Tuning a minibinder against flavodoxin

A lysine reaches out from a loop of Pelotomaculum flavodoxin, offering a positive charge at a site that also holds aromatic rings and exposed backbone groups. This flavodoxin is the target of an 81-residue helical minibinder. All structures and binding effects described here are computed predictions, with no laboratory measurement behind them.

Target sequence: MKVLLTYSSRTGNTEKVAKAIQEVVPADTAFSQISGAPPPEEFDMVVVGFWIDKGKPNQEALDYLSTLKNKKTAFFCTMGAHPDSPHGQKYIKEARTLFQENQLVGEFACQGKIDEKLIETFKAFPPGHPHALTEESMKRFEIASNHPDEADLDRARETFREIFQ

Starting binder: MSLEEFYGVEIENPEQERALEKKFEFLKKNYGNLSDEEAEKEAENIIHQMYDSGDPRYYEKELEESIKDFADFFKKIKKHL

The predicted pose of the binder on its target:
Amino acid sequence: MKVLLTYSSRTGNTEKVAKAIQEVVPADTAFSQISGAPPPEEFDMVVVGFWIDKGKPNQEALDYLSTLKNKKTAFFCTMGAHPDSPHGQKYIKEARTLFQENQLVGEFACQGKIDEKLIETFKAFPPGHPHALTEESMKRFEIASNHPDEADLDRARETFREIFQ
Amino acid sequence: MSLEEFYGVEIENPEQERALEKKFEFLKKNYGNLSDEEAEKEAENIIHQMYDSGDPRYYEKELEESIKDFADFFKKIKKHL
């Protein structure tokens, strides 16, 4: 079975997960960012990685997925929200709909590190300002800042190891 | 434009003023040279990242208003200078 492992990554979160998955996929699996990926027609299975942007897969991944039809597929994604949260579950459900013309055989999601520039920008607002960070926002950012962590990467490896067993 | 006008707050002591100046220098360094179009795009990216992270203050129906507020905030950085 010829496999392509391809992904789109802006800040390294999705790439980190892609590299962990690469460790457990078949040894001859093609590994590439979407921008340099070989034609999907050459492969029996395509694994697609992306980050969640504006509630859905980022645009480069959306464009790529629109070209996949009648293909065995799996996806992995990174997001700012916890995957088990209502926001995270909504984003995963939205991502699944993009695979309806394909055979989706697996999926994985984890949090990714929130950009420190974003956090510092909101910290620049004084207390009481409408955009000032709340205690809830600060806690959520602290939790997300450690992801993807080794537990996330281990879960990604296990998910994809099971797909390729 | 003064720091009080920029942030819309009353500065009550010198220590508060120094803290706000430090915060403004961060904003100036990172956002002070944006064109109006760049400010609008950056504001959109920032607000969507907050929404995507699950922040309850940034509801879907209010995203456009929040984006406009942030874009206007970025455009004001040059006016303080």

Each mutant is built from and compared with the working design, the best binder so far. Target residues are marked as such, and all others belong to the binder.

Problem: D52, in helix 3, hydrogen-bonds to the backbone of target K54 and G55 but lies near the like-charged target D53. What does D52L do?

Solution: It brings a large predicted loss. Leucine rests against target I52 and Y91, but its side chain cannot form those hydrogen bonds, which probably outweigh the charge repulsion.

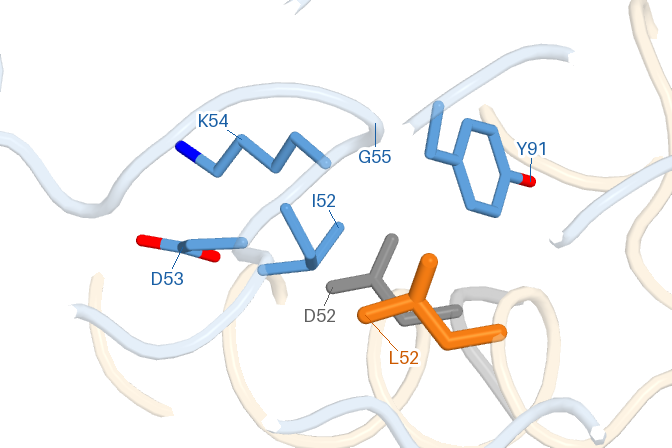
D52L, with the old side chain gray, the new one orange, and target I52, D53, K54, G55 and Y91 blue. Only one of the repeated predictions is pictured each time, with dashes for its possible hydrogen bonds; the text counts only contacts that most of the models share.

Problem: In helix 3, Q49 touches target L118, and the backbone of S53 hydrogen-bonds to target R140. How does Q49R+S53M fare?

Solution: Computed binding goes up, and this becomes the working design. R49 adds a hydrogen bond to the backbone of target I52, while M53 nestles among target G80, I114, R140 and F141. Either the bond or the added burial could be responsible.

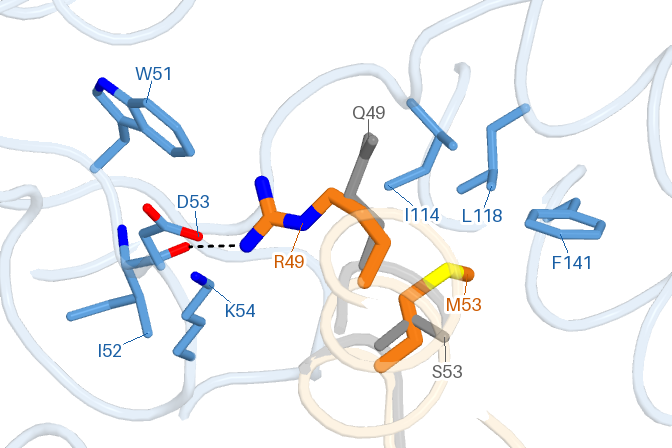
Q49R+S53M near target I52, I114, L118 and F141.

Problem: Y7, in helix 1, contacts target A124 and P126, while loop residue R57 hydrogen-bonds to the backbone of target P130 and A132. What follows from Y7W+R57K?

Solution: Predicted affinity is essentially unchanged, and neither mutation is kept. Lysine preserves the backbone bonds, and tryptophan trades a hydrogen bond for wider packing, perhaps an even exchange.

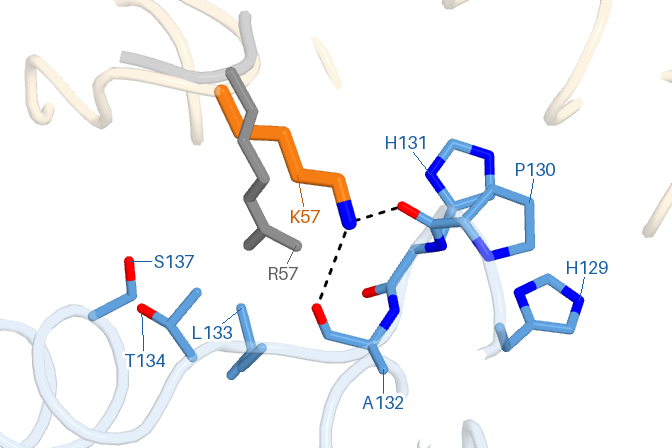
R57K beside target P130, H131 and A132.

Problem: D52 holds the backbone of target K54 and G55, and loop residue G54 grazes target H87 and R140. What about D52R+G54T?

Solution: The mutant ranks far worse. Threonine hydrogen-bonds to target R140, but arginine makes only glancing contacts. Losing aspartate's bonds is the likely cause, although G54T may contribute.

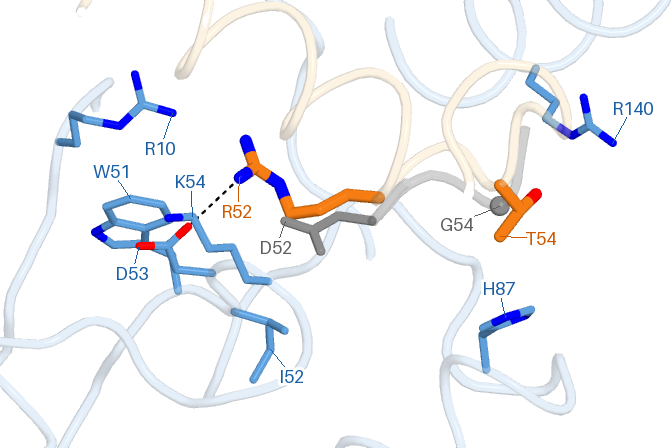
D52R+G54T with target D53, K54, H87 and R140.

Problem: Y7 hydrogen-bonds to the backbone of target A124, as D52 does to target K54 and G55. How does Y7F+D52A compare?

Solution: Predicted affinity decreases. F7 still touches target P126 and A52 meets target Y91, but those backbone bonds disappear, as does the salt bridge from E44 to target K54. Either mutation could be costly.

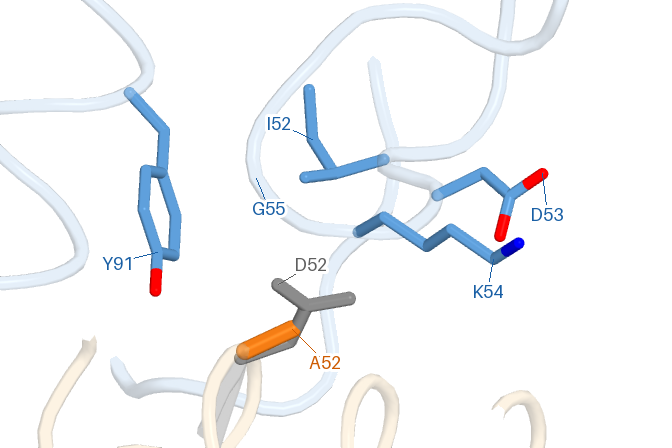
D52A near target K54, G55 and Y91.

Problem: Loop residue Y58 lies against target F122 and H131, hydrogen-bonding to the latter. What does Y58A do?

Solution: It is expected to reduce affinity. Alanine has no lasting contact, and M50 loses its hold on target F141, so the cost may involve neighbors as well as the missing ring.

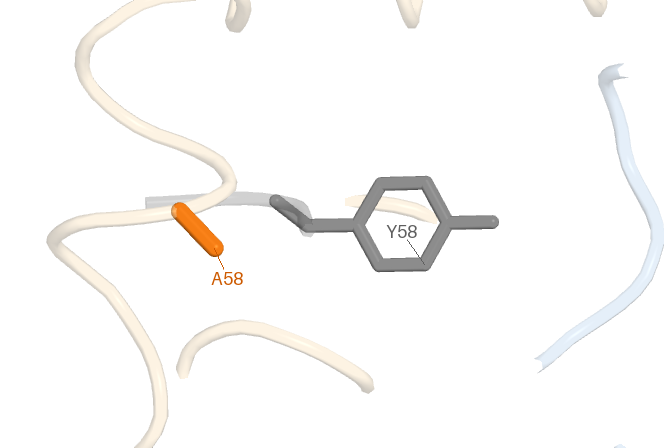
Y58A, with the old binder overlaid on the new pose and no target residue near enough to draw.

Problem: Y7 contacts target A124 and P126, and L27, in helix 2, also touches target A124. Where does Y7R+L27Y rank?

Solution: It ranks worse. Y27 gains a hydrogen bond to the backbone of target T121, but R7 only brushes target P126, and L20 loses that proline. Looser packing here may explain the result.

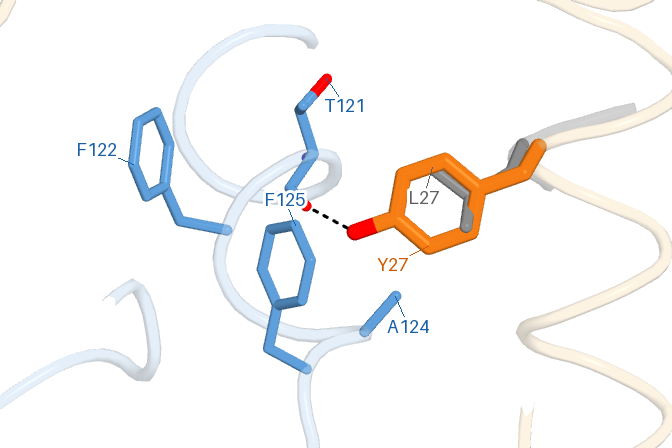
L27Y beside target T121, F122, A124 and F125.

Problem: F26, in helix 2, leans on target E120 and T121, while F70, in helix 4, meets target F122, F125 and H131. What comes of F26I+F70Y?

Solution: Computed binding goes down sharply. I26 touches target E120 and A124, and Y70 loses target F125. A hydroxyl may suit this aromatic cluster poorly, but losing the ring at 26 could matter too.

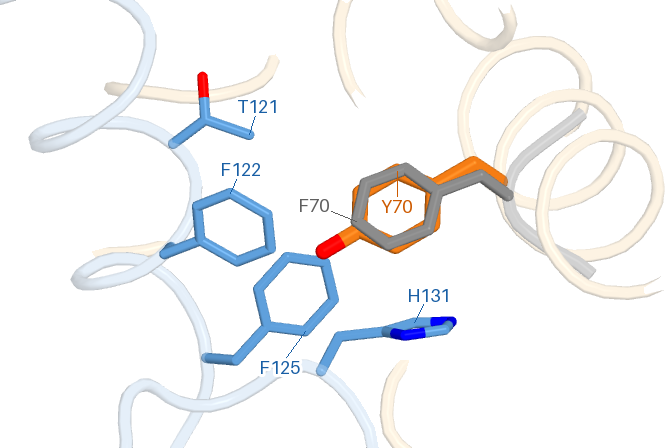
F70Y among target T121, F122, F125 and H131.

Problem: Loop residue D55 now only skims target S137 and R140. What is the effect of D55R?

Solution: The result is a predicted loss. Arginine finds no stable partner, and nearby R57 and Y58 lose hydrogen bonding. Repulsion from target R140 plausibly unsettles the binder's loop.

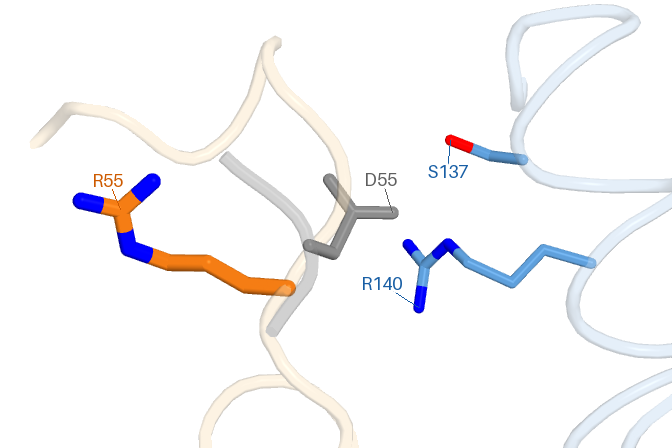
D55R near target S137 and R140.

Problem: R49 contacts target I52 and L118, and M53 sits among target G80, I114, R140 and F141. How does R49Q+M53I fare?

Solution: It ranks about the same, so the working design stays. Glutamine retains target L118, and isoleucine keeps methionine's partners. This suggests that arginine is dispensable when position 53 is hydrophobic.

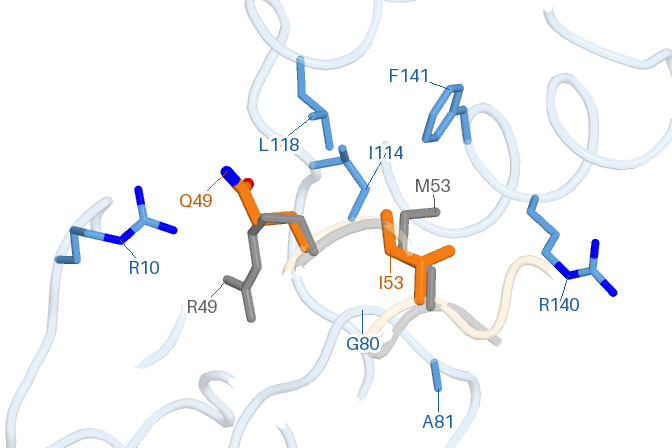
R49Q+M53I with target G80, I114, L118, R140 and F141.

Problem: M53 occupies that same pocket, and Y58 touches target F122 and H131. What happens with M53S+Y58L?

Solution: Computed binding holds roughly level, and the pair is not adopted. Serine hydrogen-bonds to target R140, while leucine makes no consistent contact. The contacts do not fully explain why this is tolerated when Y58A is not.

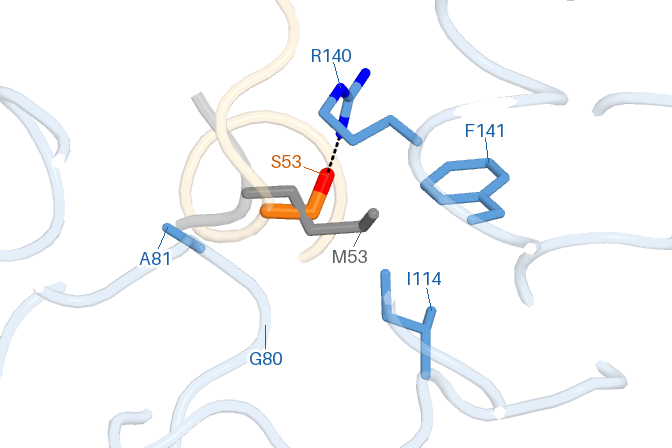
M53S near target G80, I114, R140 and F141.

Problem: The carboxylate of D52 engages the backbone of target K54 and G55. What does D52I do?

Solution: Predicted affinity decreases steeply. Isoleucine lies against target K54, A81 and Y91, but, as with leucine, nonpolar contact apparently cannot replace the hydrogen bonds.

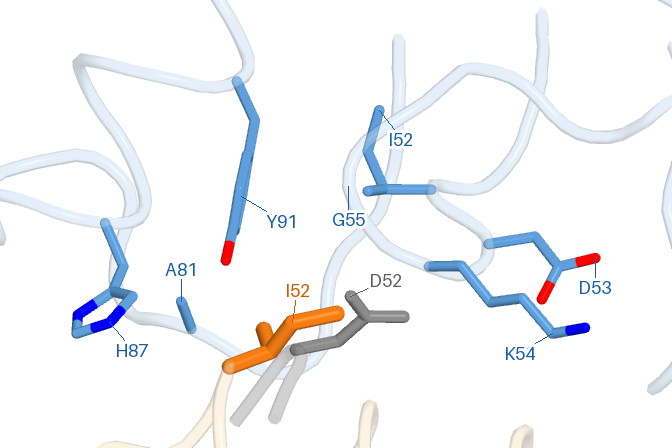
D52I beside target K54, G55, A81 and Y91.

Problem: F26 touches target E120 and T121, and F70 meets target F122, F125 and H131. How does F26Y+F70R compare?

Solution: There is a large predicted loss. Both positions keep their partners, and R70 hydrogen-bonds to target H131, but Y58 and D69 lose their bonds to that histidine. Placing a charge among the rings may be the trouble, though F26Y is not tested alone.

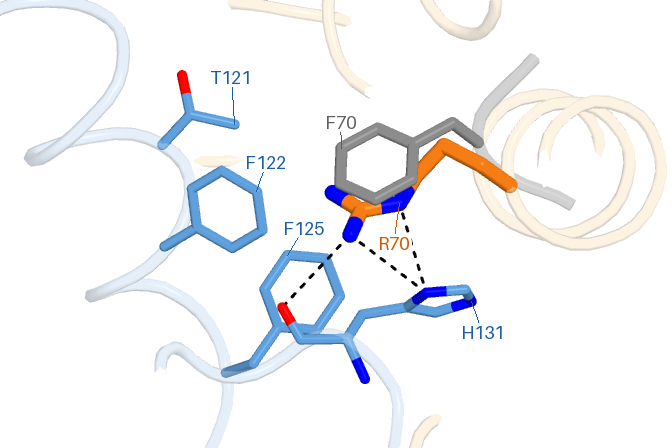
F70R among target T121, F122, F125 and H131.

Problem: The ring of F26 covers target E120 and T121. What about F26N by itself?

Solution: Computed binding goes down. The small, polar asparagine makes no sustained contact, suggesting that bulk against this target helix is useful.

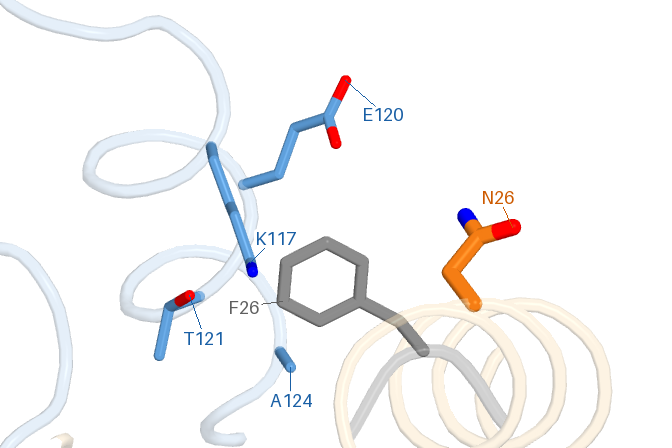
F26N near target K117, E120, T121 and A124.

Problem: Loop residue E62 has no regular partner on the target. What does E62T change?

Solution: The ranking hardly moves, and the mutation is left behind. Threonine also stays clear of the target, which is probably why.

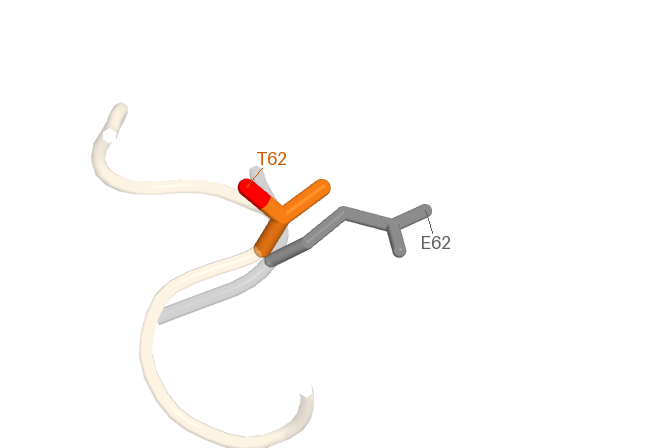
E62T, with no target residue close enough to show.

Problem: E44, in helix 3, forms a salt bridge with target K54. How does E44D fare?

Solution: It is expected to enhance affinity and joins the working design. Aspartate makes the same salt bridge, so the contacts do not explain the gain. A shorter side chain might give up less freedom on pairing.

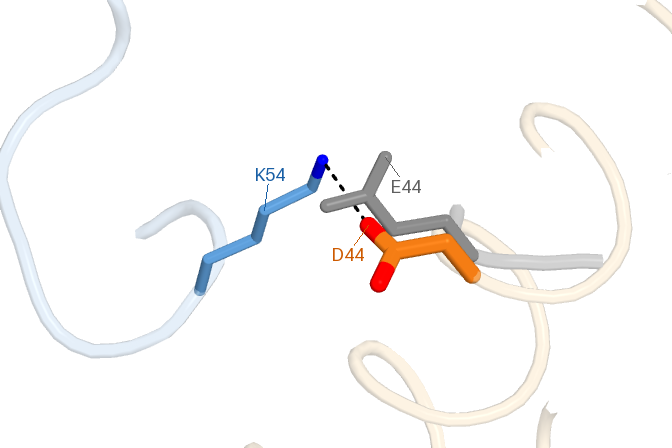
E44D beside target K54.

Problem: L27 touches target A124, and D52 hydrogen-bonds to target K54, G55 and Y91. What follows from L27Y+D52M?

Solution: The mutant ranks far worse. Y27 bonds to the backbone of target T121 and F125, while M52 merely rests against aspartate's former partners. The lost bonds at 52 are again the likely cause, though L27Y may share the blame.

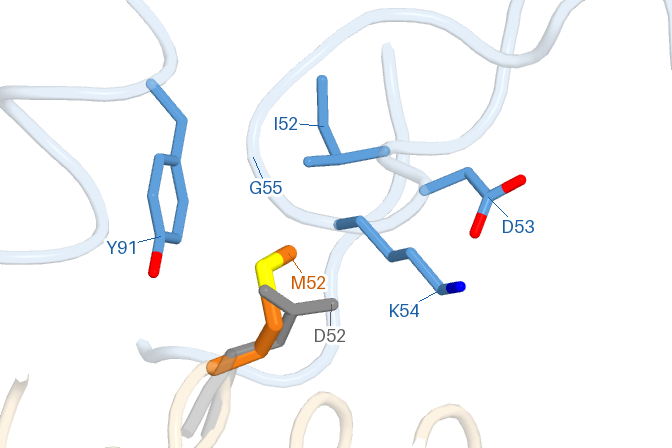
D52M near target K54, G55 and Y91.

The best design overall is E44D+Q49R+S53M, which ranks better than the start and has a confidently predicted interface.

Final binder: MSLEEFYGVEIENPEQERALEKKFEFLKKNYGNLSDEEAEKEADNIIHRMYDMGDPRYYEKELEESIKDFADFFKKIKKHL

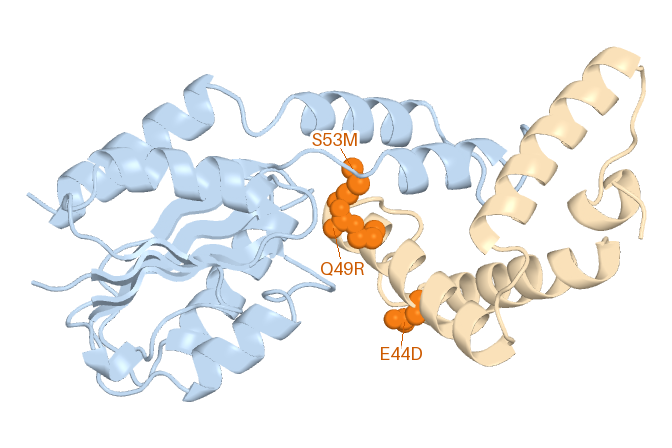
The final complex, with the target pale blue, the binder pale orange and the side chains changed from the start as orange spheres.

The predictions favor a binder that meets the target's K54 loop with short acidic side chains: aspartate at 52 for the backbone and aspartate at 44 for the lysine's charge. They also favor phenylalanine at 26 against target E120 and T121, and probably at 70 among target F122, F125 and H131, although 70 changes only in paired mutants. R49 with M53 gives a predicted gain, yet neither appears indispensable. Y7 and R57 add hydrogen bonds to the target backbone, with tryptophan and lysine tolerated there together.

For predicted affinity, avoid alanine at 58, a positive charge at 55 beside target R140 and a small polar residue at 26. Above all, avoid trading the hydrogen bonds of D52 for nonpolar bulk.